The target surface we are looking at is mostly loops, with a few helical residues, and it mixes hydrophobic side chains with charged and polar ones. It belongs to a bacterial DUF4123 domain-containing protein, and a 76-residue minibinder covers it with its first and third helices. All the structures are models, and it is computation, not experiment, that decides whether a change strengthens, weakens or preserves binding.

Here is the target: MSELLPELAGVEYWMLTDKIRYPKVMQLAYQHEAAPELADLFINSPFAYLMPQSPVIFRLRHDSSLLPIWQNDSLWRSSAVIFACQAGAFDTLKQHLLALLQPRILGRQTIFRYYSNQTLDPLYSELDADDRDTLLGPASALCWTSQQGEIRSLKHTPKAVESYSFNSAVFSKWI

And here is the starting binder: MSREEILDLFEDLVFAIAPAVHEGIVEALEDYLEAMLRFIEELESGDPSDPFYKSLLKEAQEIYDQARYILAKVRR

This is the structural model for those sequences.
């Protein structure tokens, strides 16, 4: 029933939510924890001039009461993704999440809001292996929901990304 | 337009500024300012008592002013 986020030794889960589309995430995170591990993605980054528009990332326990709320709220589930990484790897994950915002897609420098507007669901099954590796990078897993609220995931062996380029043919209809 | 469509357009505009700011491209910043001003004017035609329009208008105006400041610095 709650197998979305398996309890694995040394693994942390981090939810990235589009705060423009779903500002309620701030209230919900603080209602479910007194001191959530939470940050704006853009702090101390080249995007800092857009801090009020930053997506928010926060740590999510594998058994969090927020998971069913996220899954059952159509606006939230289309506006958030969950990354799994090794404990202690958050700074590396954060750098990856920022780099993913401005990849080259089919050779063109692009803004890629992978965490929002149901962006991943039409793409994921047609990504070639290199693009899946680039998408996940230092994360071991990426989870999101379908439009109907089904939980979907990609998994891979974490690795450093040398080039943030996406070349799968599915992107020709996306761009 | 639905509220989701308005938010999606707002996000497209917000993130459209990023390449222009990162590269200091005057023409791109000018195009962004014009597009954001038209979006602000569209919001101003909406219901001024609706908290959705009121809040989004405030946010859009702040970004517009910030982008104008950036453009002024790049031109110097």

Substitutions are always in the binder. Each mutant is built on the best design so far, our baseline, and compared with it.

## Mutant 1: along helix 1

We begin with Leu7Met, Asp8Glu, Glu11Arg and Ile17Phe. Leu7 grazes the target's Ile20 and Arg21, Asp8 grazes Arg113, and Ile17 rests on Tyr49. Glu11 lies against Ile20 and forms a salt bridge with Arg113, close to the target's like-charged Asp18.

If we introduce all four, what we see is far looser predicted binding, with no reliable placement of the binder. Putting a positive charge beside Arg113 is one suspect, but we cannot separate the substitutions.

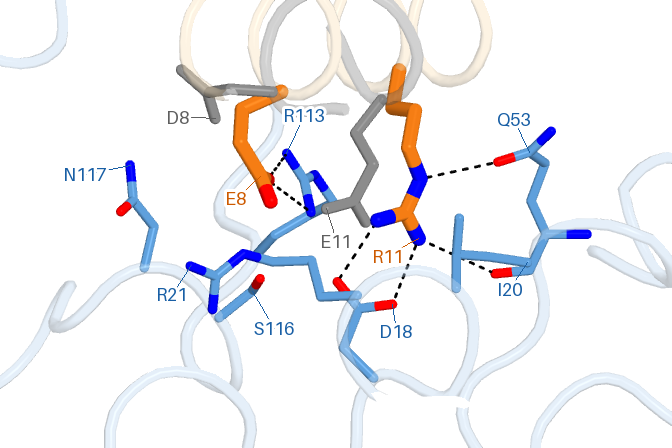
Glu11Arg and Asp8Glu near the target's Asp18, Arg21 and Arg113, with old side chains gray, new ones orange and target residues blue. In every panel, a dashed line is a polar contact in that particular model; the text counts only contacts that most of the models share.

## Mutant 2: position 11

Glu11Gln alone removes the charge that sits between the target's Asp18 and Arg113, while keeping the side chain's size.

So, this variant versus the baseline: the variant is predicted to bind more weakly. Gln11 still touches Ile20 and hydrogen-bonds to both Asp18 and Arg113. The salt bridge is apparently worth more than those neutral bonds, even with Asp18 nearby.

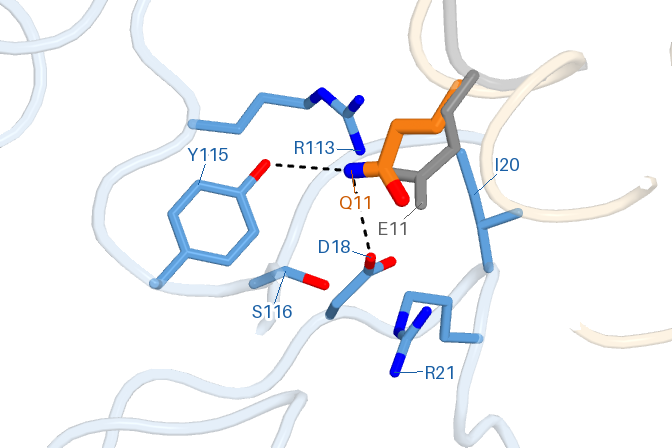
Glu11Gln with the target's Asp18, Ile20 and Arg113.

## Mutant 3: both helices

Next come Leu7Phe, Glu11Lys, Phe15Leu and Glu59Asp. We have met Leu7 and Glu11. Phe15 nestles against the target's Phe42, Ile111 and Arg113, and Glu59 hydrogen-bonds to Gln53.

The effect on the binder's modelled hold is a large loosening, and no convincing complex emerges. Charge reversal at 11 may again contribute, as may the smaller side chains at 15 and 59.

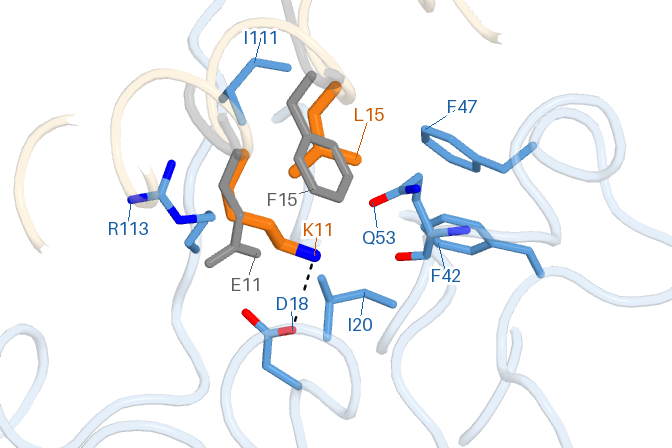
Glu11Lys and Phe15Leu among the target's Asp18, Phe42, Ile111 and Arg113.

## Mutant 4: position 22

His22Met replaces a histidine that hydrogen-bonds to the target's Gln102.

The predicted consequence for complex formation is essentially no difference. Met22 leans on Pro46 and Phe47 instead. Elsewhere, the binder's Glu4 reaches Gln118 and its Ala18 backbone bonds to Tyr49, while Glu59 loses its bond to Gln53. The gains and losses seem to cancel, and we keep histidine.

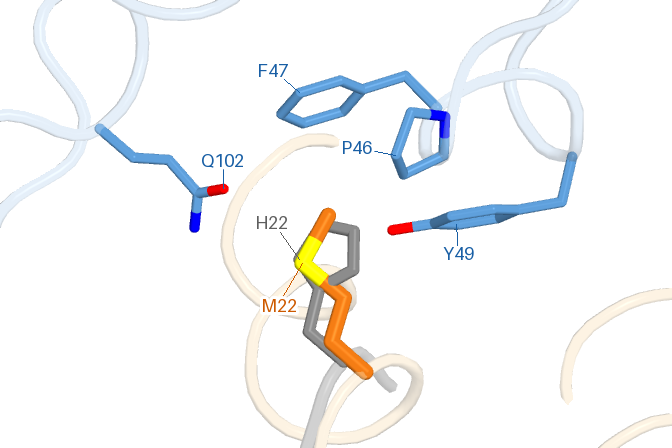
His22Met beside the target's Pro46, Phe47 and Gln102.

## Mutant 5: position 55

Ser55Tyr puts a large aromatic residue on helix 3, where serine makes no lasting contact with the target.

Under Ser55Tyr, predicted affinity goes up sharply. The tyrosine lies against the target's Ile20 and Pro23 and hydrogen-bonds to the backbone of Lys19 and Ile20. Reaching that loop may help, though contacts alone cannot establish the cause. This becomes our baseline.

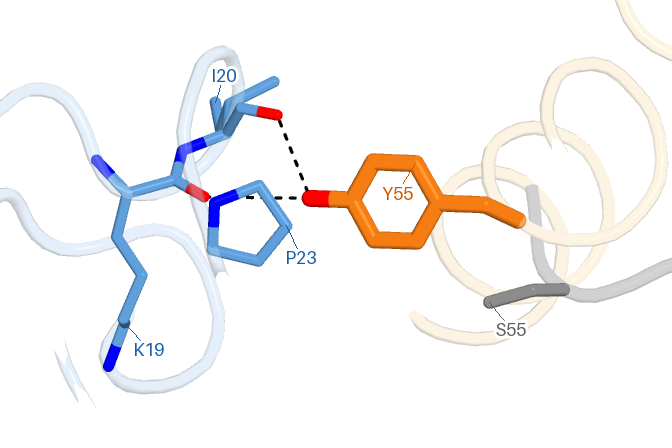
Ser55Tyr with the target's Lys19, Ile20 and Pro23.

## Mutant 6: position 55 again

Tyr55Leu removes the ring and hydroxyl that meet the target's Lys19, Ile20 and Pro23.

Relative to the baseline, the modelled interaction is neither stronger nor weaker. Yet Leu55 has no persistent target contact, and the binder's Asp8 loses a hydrogen bond to Asn117. So tyrosine's contacts cannot fully explain its advantage over serine. Perhaps both larger residues support helix 3 better. Tyrosine stays.

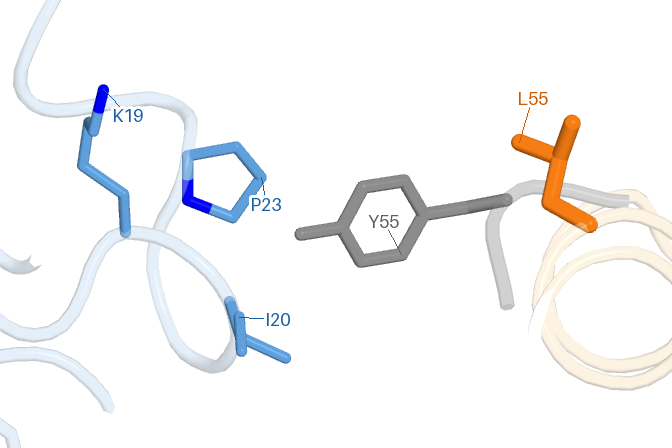
Tyr55Leu facing the target's Lys19, Ile20 and Pro23.

## Mutant 7: the face of helix 1

Now take Phe10Met, Asp12Ile, Phe15Ile and Ile17Met. Phe10 touches the target's Ile20, Asp12 pairs with Arg113, Phe15 sits by Phe42, and Ile17 covers Tyr49 and Leu50.

Introduce these together, and we see much looser computed binding. The methionines keep their predecessors' partners, and Ile12 touches Ile111. Ile15 leaves Phe42 and Arg113 for Phe47, Leu101 and Gln102, retaining Ile111. The binder's Asp8 now pairs with Arg113, but that and the new packing seemingly cannot replace an acid and two aromatic rings.

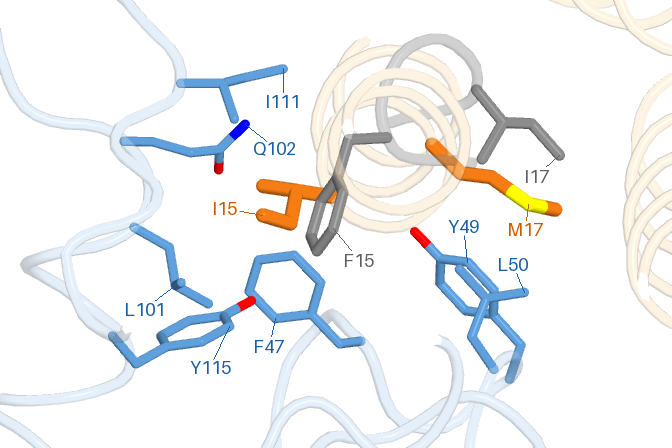
Phe15Ile and Ile17Met with the target's Phe47, Tyr49, Leu50 and Ile111.

## Mutant 8: positions 11, 15, 17 and 63

Here we have Glu11Asp, Phe15Tyr, Ile17Gly and Ile63Val. In this baseline, Glu11 also hydrogen-bonds to the target's Ser116. Phe15 meets Phe42 and Ile111, Ile17 meets Tyr49 and Leu50, and Ile63 rests against Gln53.

Against the baseline, the variant is expected to bind far more weakly, and its position on the target is uncertain. Aspartate shortens the acid's reach, and glycine both removes packing and tends to destabilize helices. Either could matter.

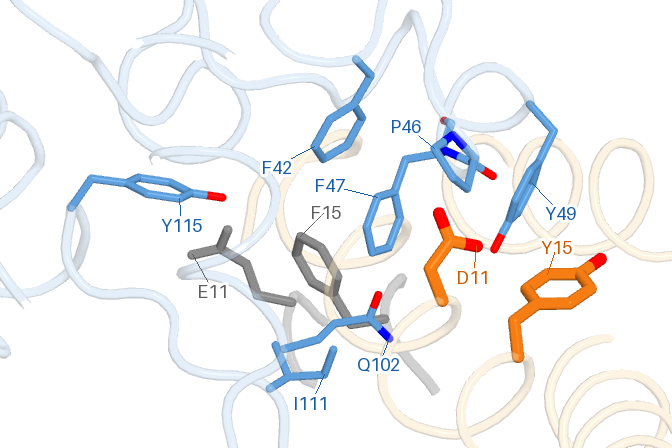
Phe15Tyr and Glu11Asp in superimposed designs, with the target's Phe42, Ile111 and Tyr115.

## Mutant 9: mostly helix 3

The substitutions are Phe10Leu, Tyr55Phe, Glu62Met and Ile70Trp. Phe10 and Tyr55 both touch the target's Ile20, Glu62 brushes Pro52 and Gln53, and Ile70 lies on Tyr49.

The predicted hold becomes far looser, with no trustworthy binding mode to inspect. Since leucine is tolerated at 55, the missing hydroxyl alone is an unconvincing explanation.

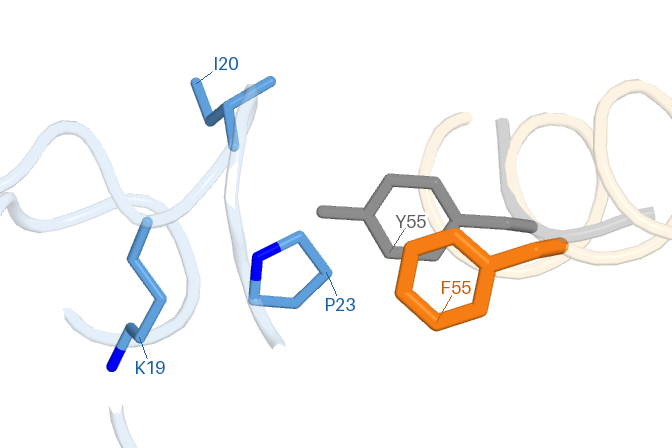
Tyr55Phe in superimposed designs, near the target's Lys19, Ile20 and Pro23.

## Mutant 10: positions 10, 15, 21 and 66

Consider Phe10Trp, Phe15Tyr, Val21Pro and Gln66Asp. The phenylalanines contact the target's Ile20 and its Phe42 patch, respectively. Val21 sits against Tyr49, which Gln66 only skims.

For complex formation, the computed consequence is a large loss, and the binder finds no well-defined position. Proline could disrupt helix 1, or the larger rings could crowd the interface.

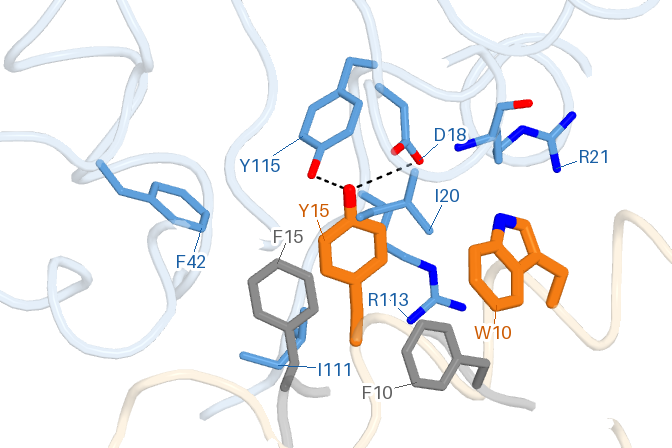
Phe15Tyr and Phe10Trp with the target's Ile20, Phe42, Ile111 and Arg113.

## Mutant 11: back to position 11

Glu11Phe, on its own, replaces the acid that engages the target's Ile20, Arg113 and Ser116.

Under this substitution, predicted affinity goes down steeply, and we get no dependable model of the complex. Glutamine loses the charge but can still hydrogen-bond. Phenylalanine gives up both and adds bulk, which probably explains the heavier penalty in such polar surroundings.

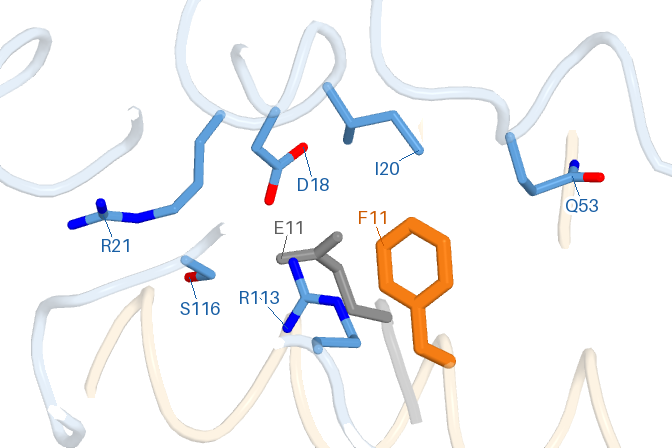
Glu11Phe surrounded by the target's Asp18, Ile20, Arg113 and Ser116.

## Mutant 12: positions 11, 15, 55 and 66

This mutant combines Glu11Asp, Phe15Trp, Tyr55Phe and Gln66Ala. The first two original residues meet the target's Arg113, Tyr55 bonds to the Lys19–Ile20 backbone, and Gln66 lightly touches Tyr49.

Relative to the baseline, the modelled interaction is much weaker, and the docking is unresolved. A shorter acid beside a bulkier ring may fit poorly around Arg113, though neither is tested alone.

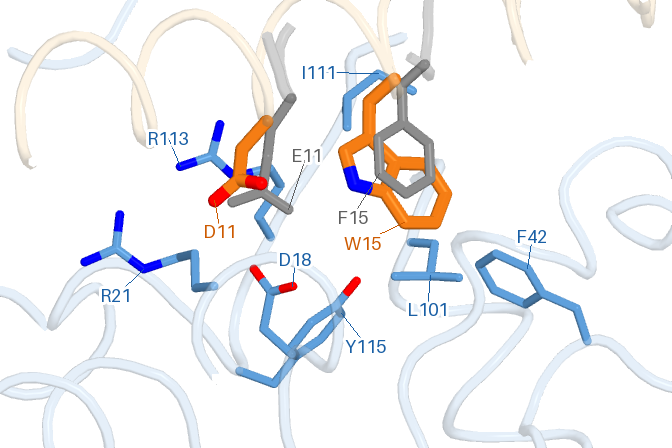
Phe15Trp and Glu11Asp near the target's Phe42, Ile111 and Arg113.

## Mutant 13: positions 2, 14, 62 and 70

Now for Ser2Thr, Val14Met, Glu62Gln and Ile70Gln. Ser2 is in a loop with no regular target contact. Val14 touches the target's Leu50 and Gln53, Glu62 brushes Pro52 and Gln53, and Ile70 rests on Tyr49.

If we introduce these, we see tighter predicted binding. Met14 keeps valine's partners, Gln62 hydrogen-bonds to Gln53, Gln70 only grazes Tyr49, and Thr2 stays clear. Elsewhere in the binder, Phe15 gains Leu101, Ala18 gains Phe47, and Asp8 switches its salt bridge from Arg21 to Arg113. The fit looks snugger, but no single substitution can claim the credit. All four enter the baseline.

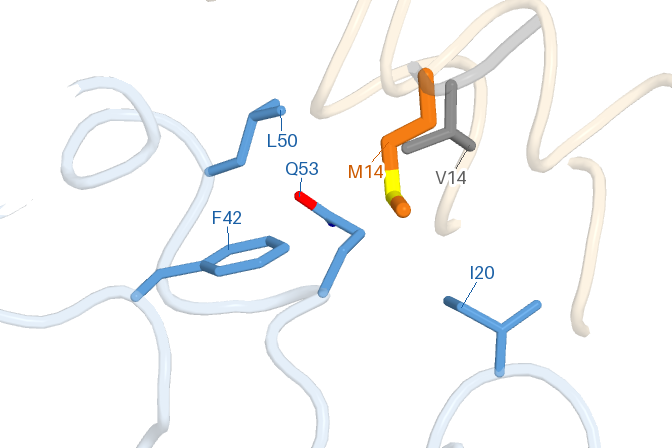
Val14Met with the target's Ile20, Phe42, Leu50 and Gln53.

## Mutant 14: positions 4, 11, 15 and 55

We turn to Glu4Gln, Glu11Arg, Phe15Tyr and Tyr55Phe. Glu4 pairs with the target's Arg21 and Glu11 with Arg113. Phe15 fills the patch around Phe42, and Tyr55 reaches Ile20 and Pro23.

So, variant versus baseline: the variant binds far more weakly in the prediction. Arg11 forms a salt bridge with Asp18 but sits close to Arg21 and Arg113. Gln4 hardly meets Arg21, and Phe55 loses contact. Tyr15 bonds to Tyr115 but gives up Phe47, Leu101 and Arg113. Repulsion and lost contacts plausibly outweigh the new bonds.

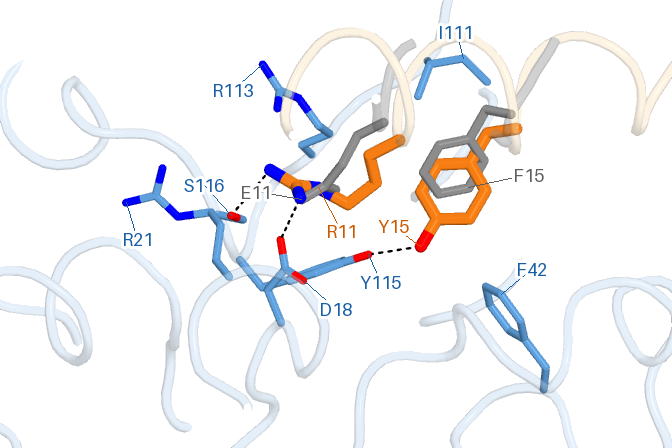
Phe15Tyr and Glu11Arg with the target's Asp18, Arg21, Phe42, Arg113 and Tyr115.

## Mutant 15: positions 14, 15, 62 and 66

Here the set is Met14Ile, Phe15Leu, Gln62Trp and Gln66Ile. Met14 touches the target's Leu50 and Gln53, and Phe15 occupies its hydrophobic patch. Gln62 bonds to Gln53, and Gln66 now bonds to the Tyr49 backbone.

The computed hold is neither tighter nor looser, but the binder sits differently. Trp62 takes over Phe42, Ile111 and Arg113, and Ile66 covers Leu50 and Gln53. Ile14 moves to Gln102 and Ile111, leaving Leu15 at the fringe. One aromatic ring seems to stand in for another. The baseline is unchanged.

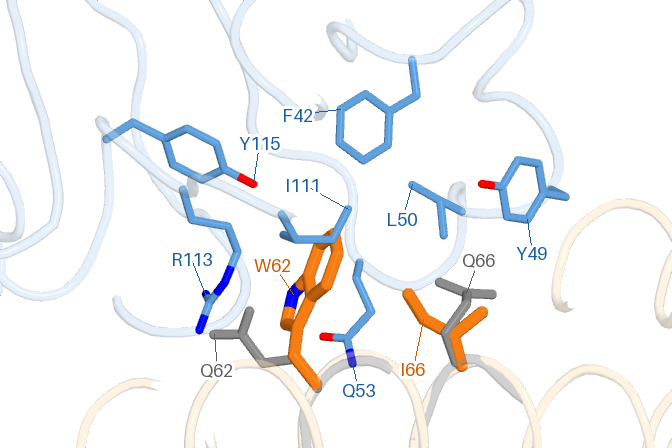
Gln62Trp and Gln66Ile in superimposed designs, with the target's Phe42, Leu50, Gln53 and Arg113.

## Mutant 16: position 59

Glu59Ser shortens a side chain that hydrogen-bonds to the target's Gln53.

The predicted consequence for complex formation is a large loss. Ser59 scarcely reaches Gln53, and the binder's Tyr55 loses Pro23 and its backbone bonds, although Phe10 gains Gln53 and Met14 gains Ile20. The Gln53 bond also disappears in mutant 4 without penalty, so the cause may be broader, perhaps a less stable or shifted helix 3.

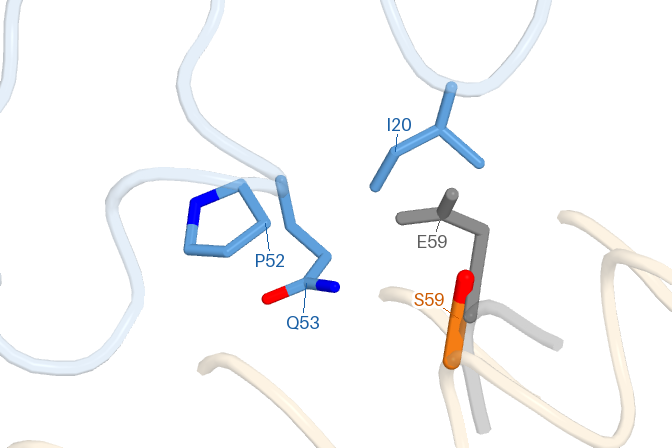
Glu59Ser beside the target's Ile20, Pro52 and Gln53.

## What this target wants

The best design is mutant 13, carrying Ser2Thr, Val14Met, Ser55Tyr, Glu62Gln and Ile70Gln. It is predicted to bind far better than the start, with a confidently modelled interface.

Its sequence is: MTREEILDLFEDLMFAIAPAVHEGIVEALEDYLEAMLRFIEELESGDPSDPFYKYLLKEAQQIYDQARYQLAKVRR

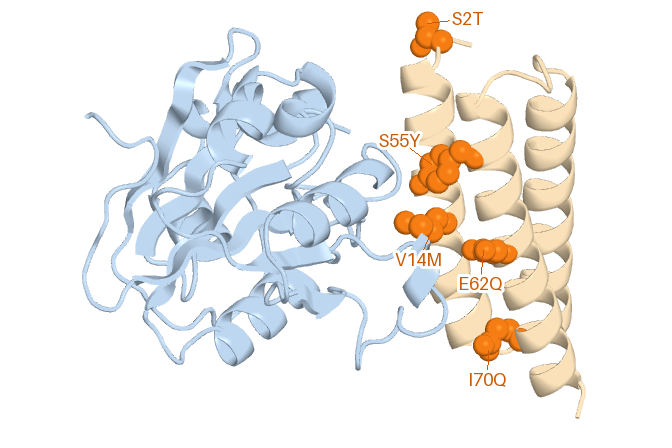
The final complex, with the target pale blue, the binder pale orange and side chains that differ from the start as orange spheres.

The predictions favor acids facing the target's arginines: Glu11 most clearly, with Asp8 and Asp12 also at Arg113 and Glu4 at Arg21. They favor an aromatic ring against the target's Phe42 and Ile111, supplied here by Phe15. Around it, the binder's hydrophobic Phe10, Met14, Ile17, Val21 and Ile63 cover Ile20, Tyr49 and Leu50, though none is tested singly.

On helix 3, they favor tyrosine or leucine over serine at 55, and glutamate over serine at 59. Gln62 and Gln66 offer hydrogen bonds to the target's Gln53 and Tyr49 backbone. Position 22 accepts histidine or methionine.

The predictions argue against removing the charge at 11 or shrinking 59 to serine and, with less certainty because those substitutions come in groups, against a positive charge at 11 or replacing Phe15 with no other ring to fill its place.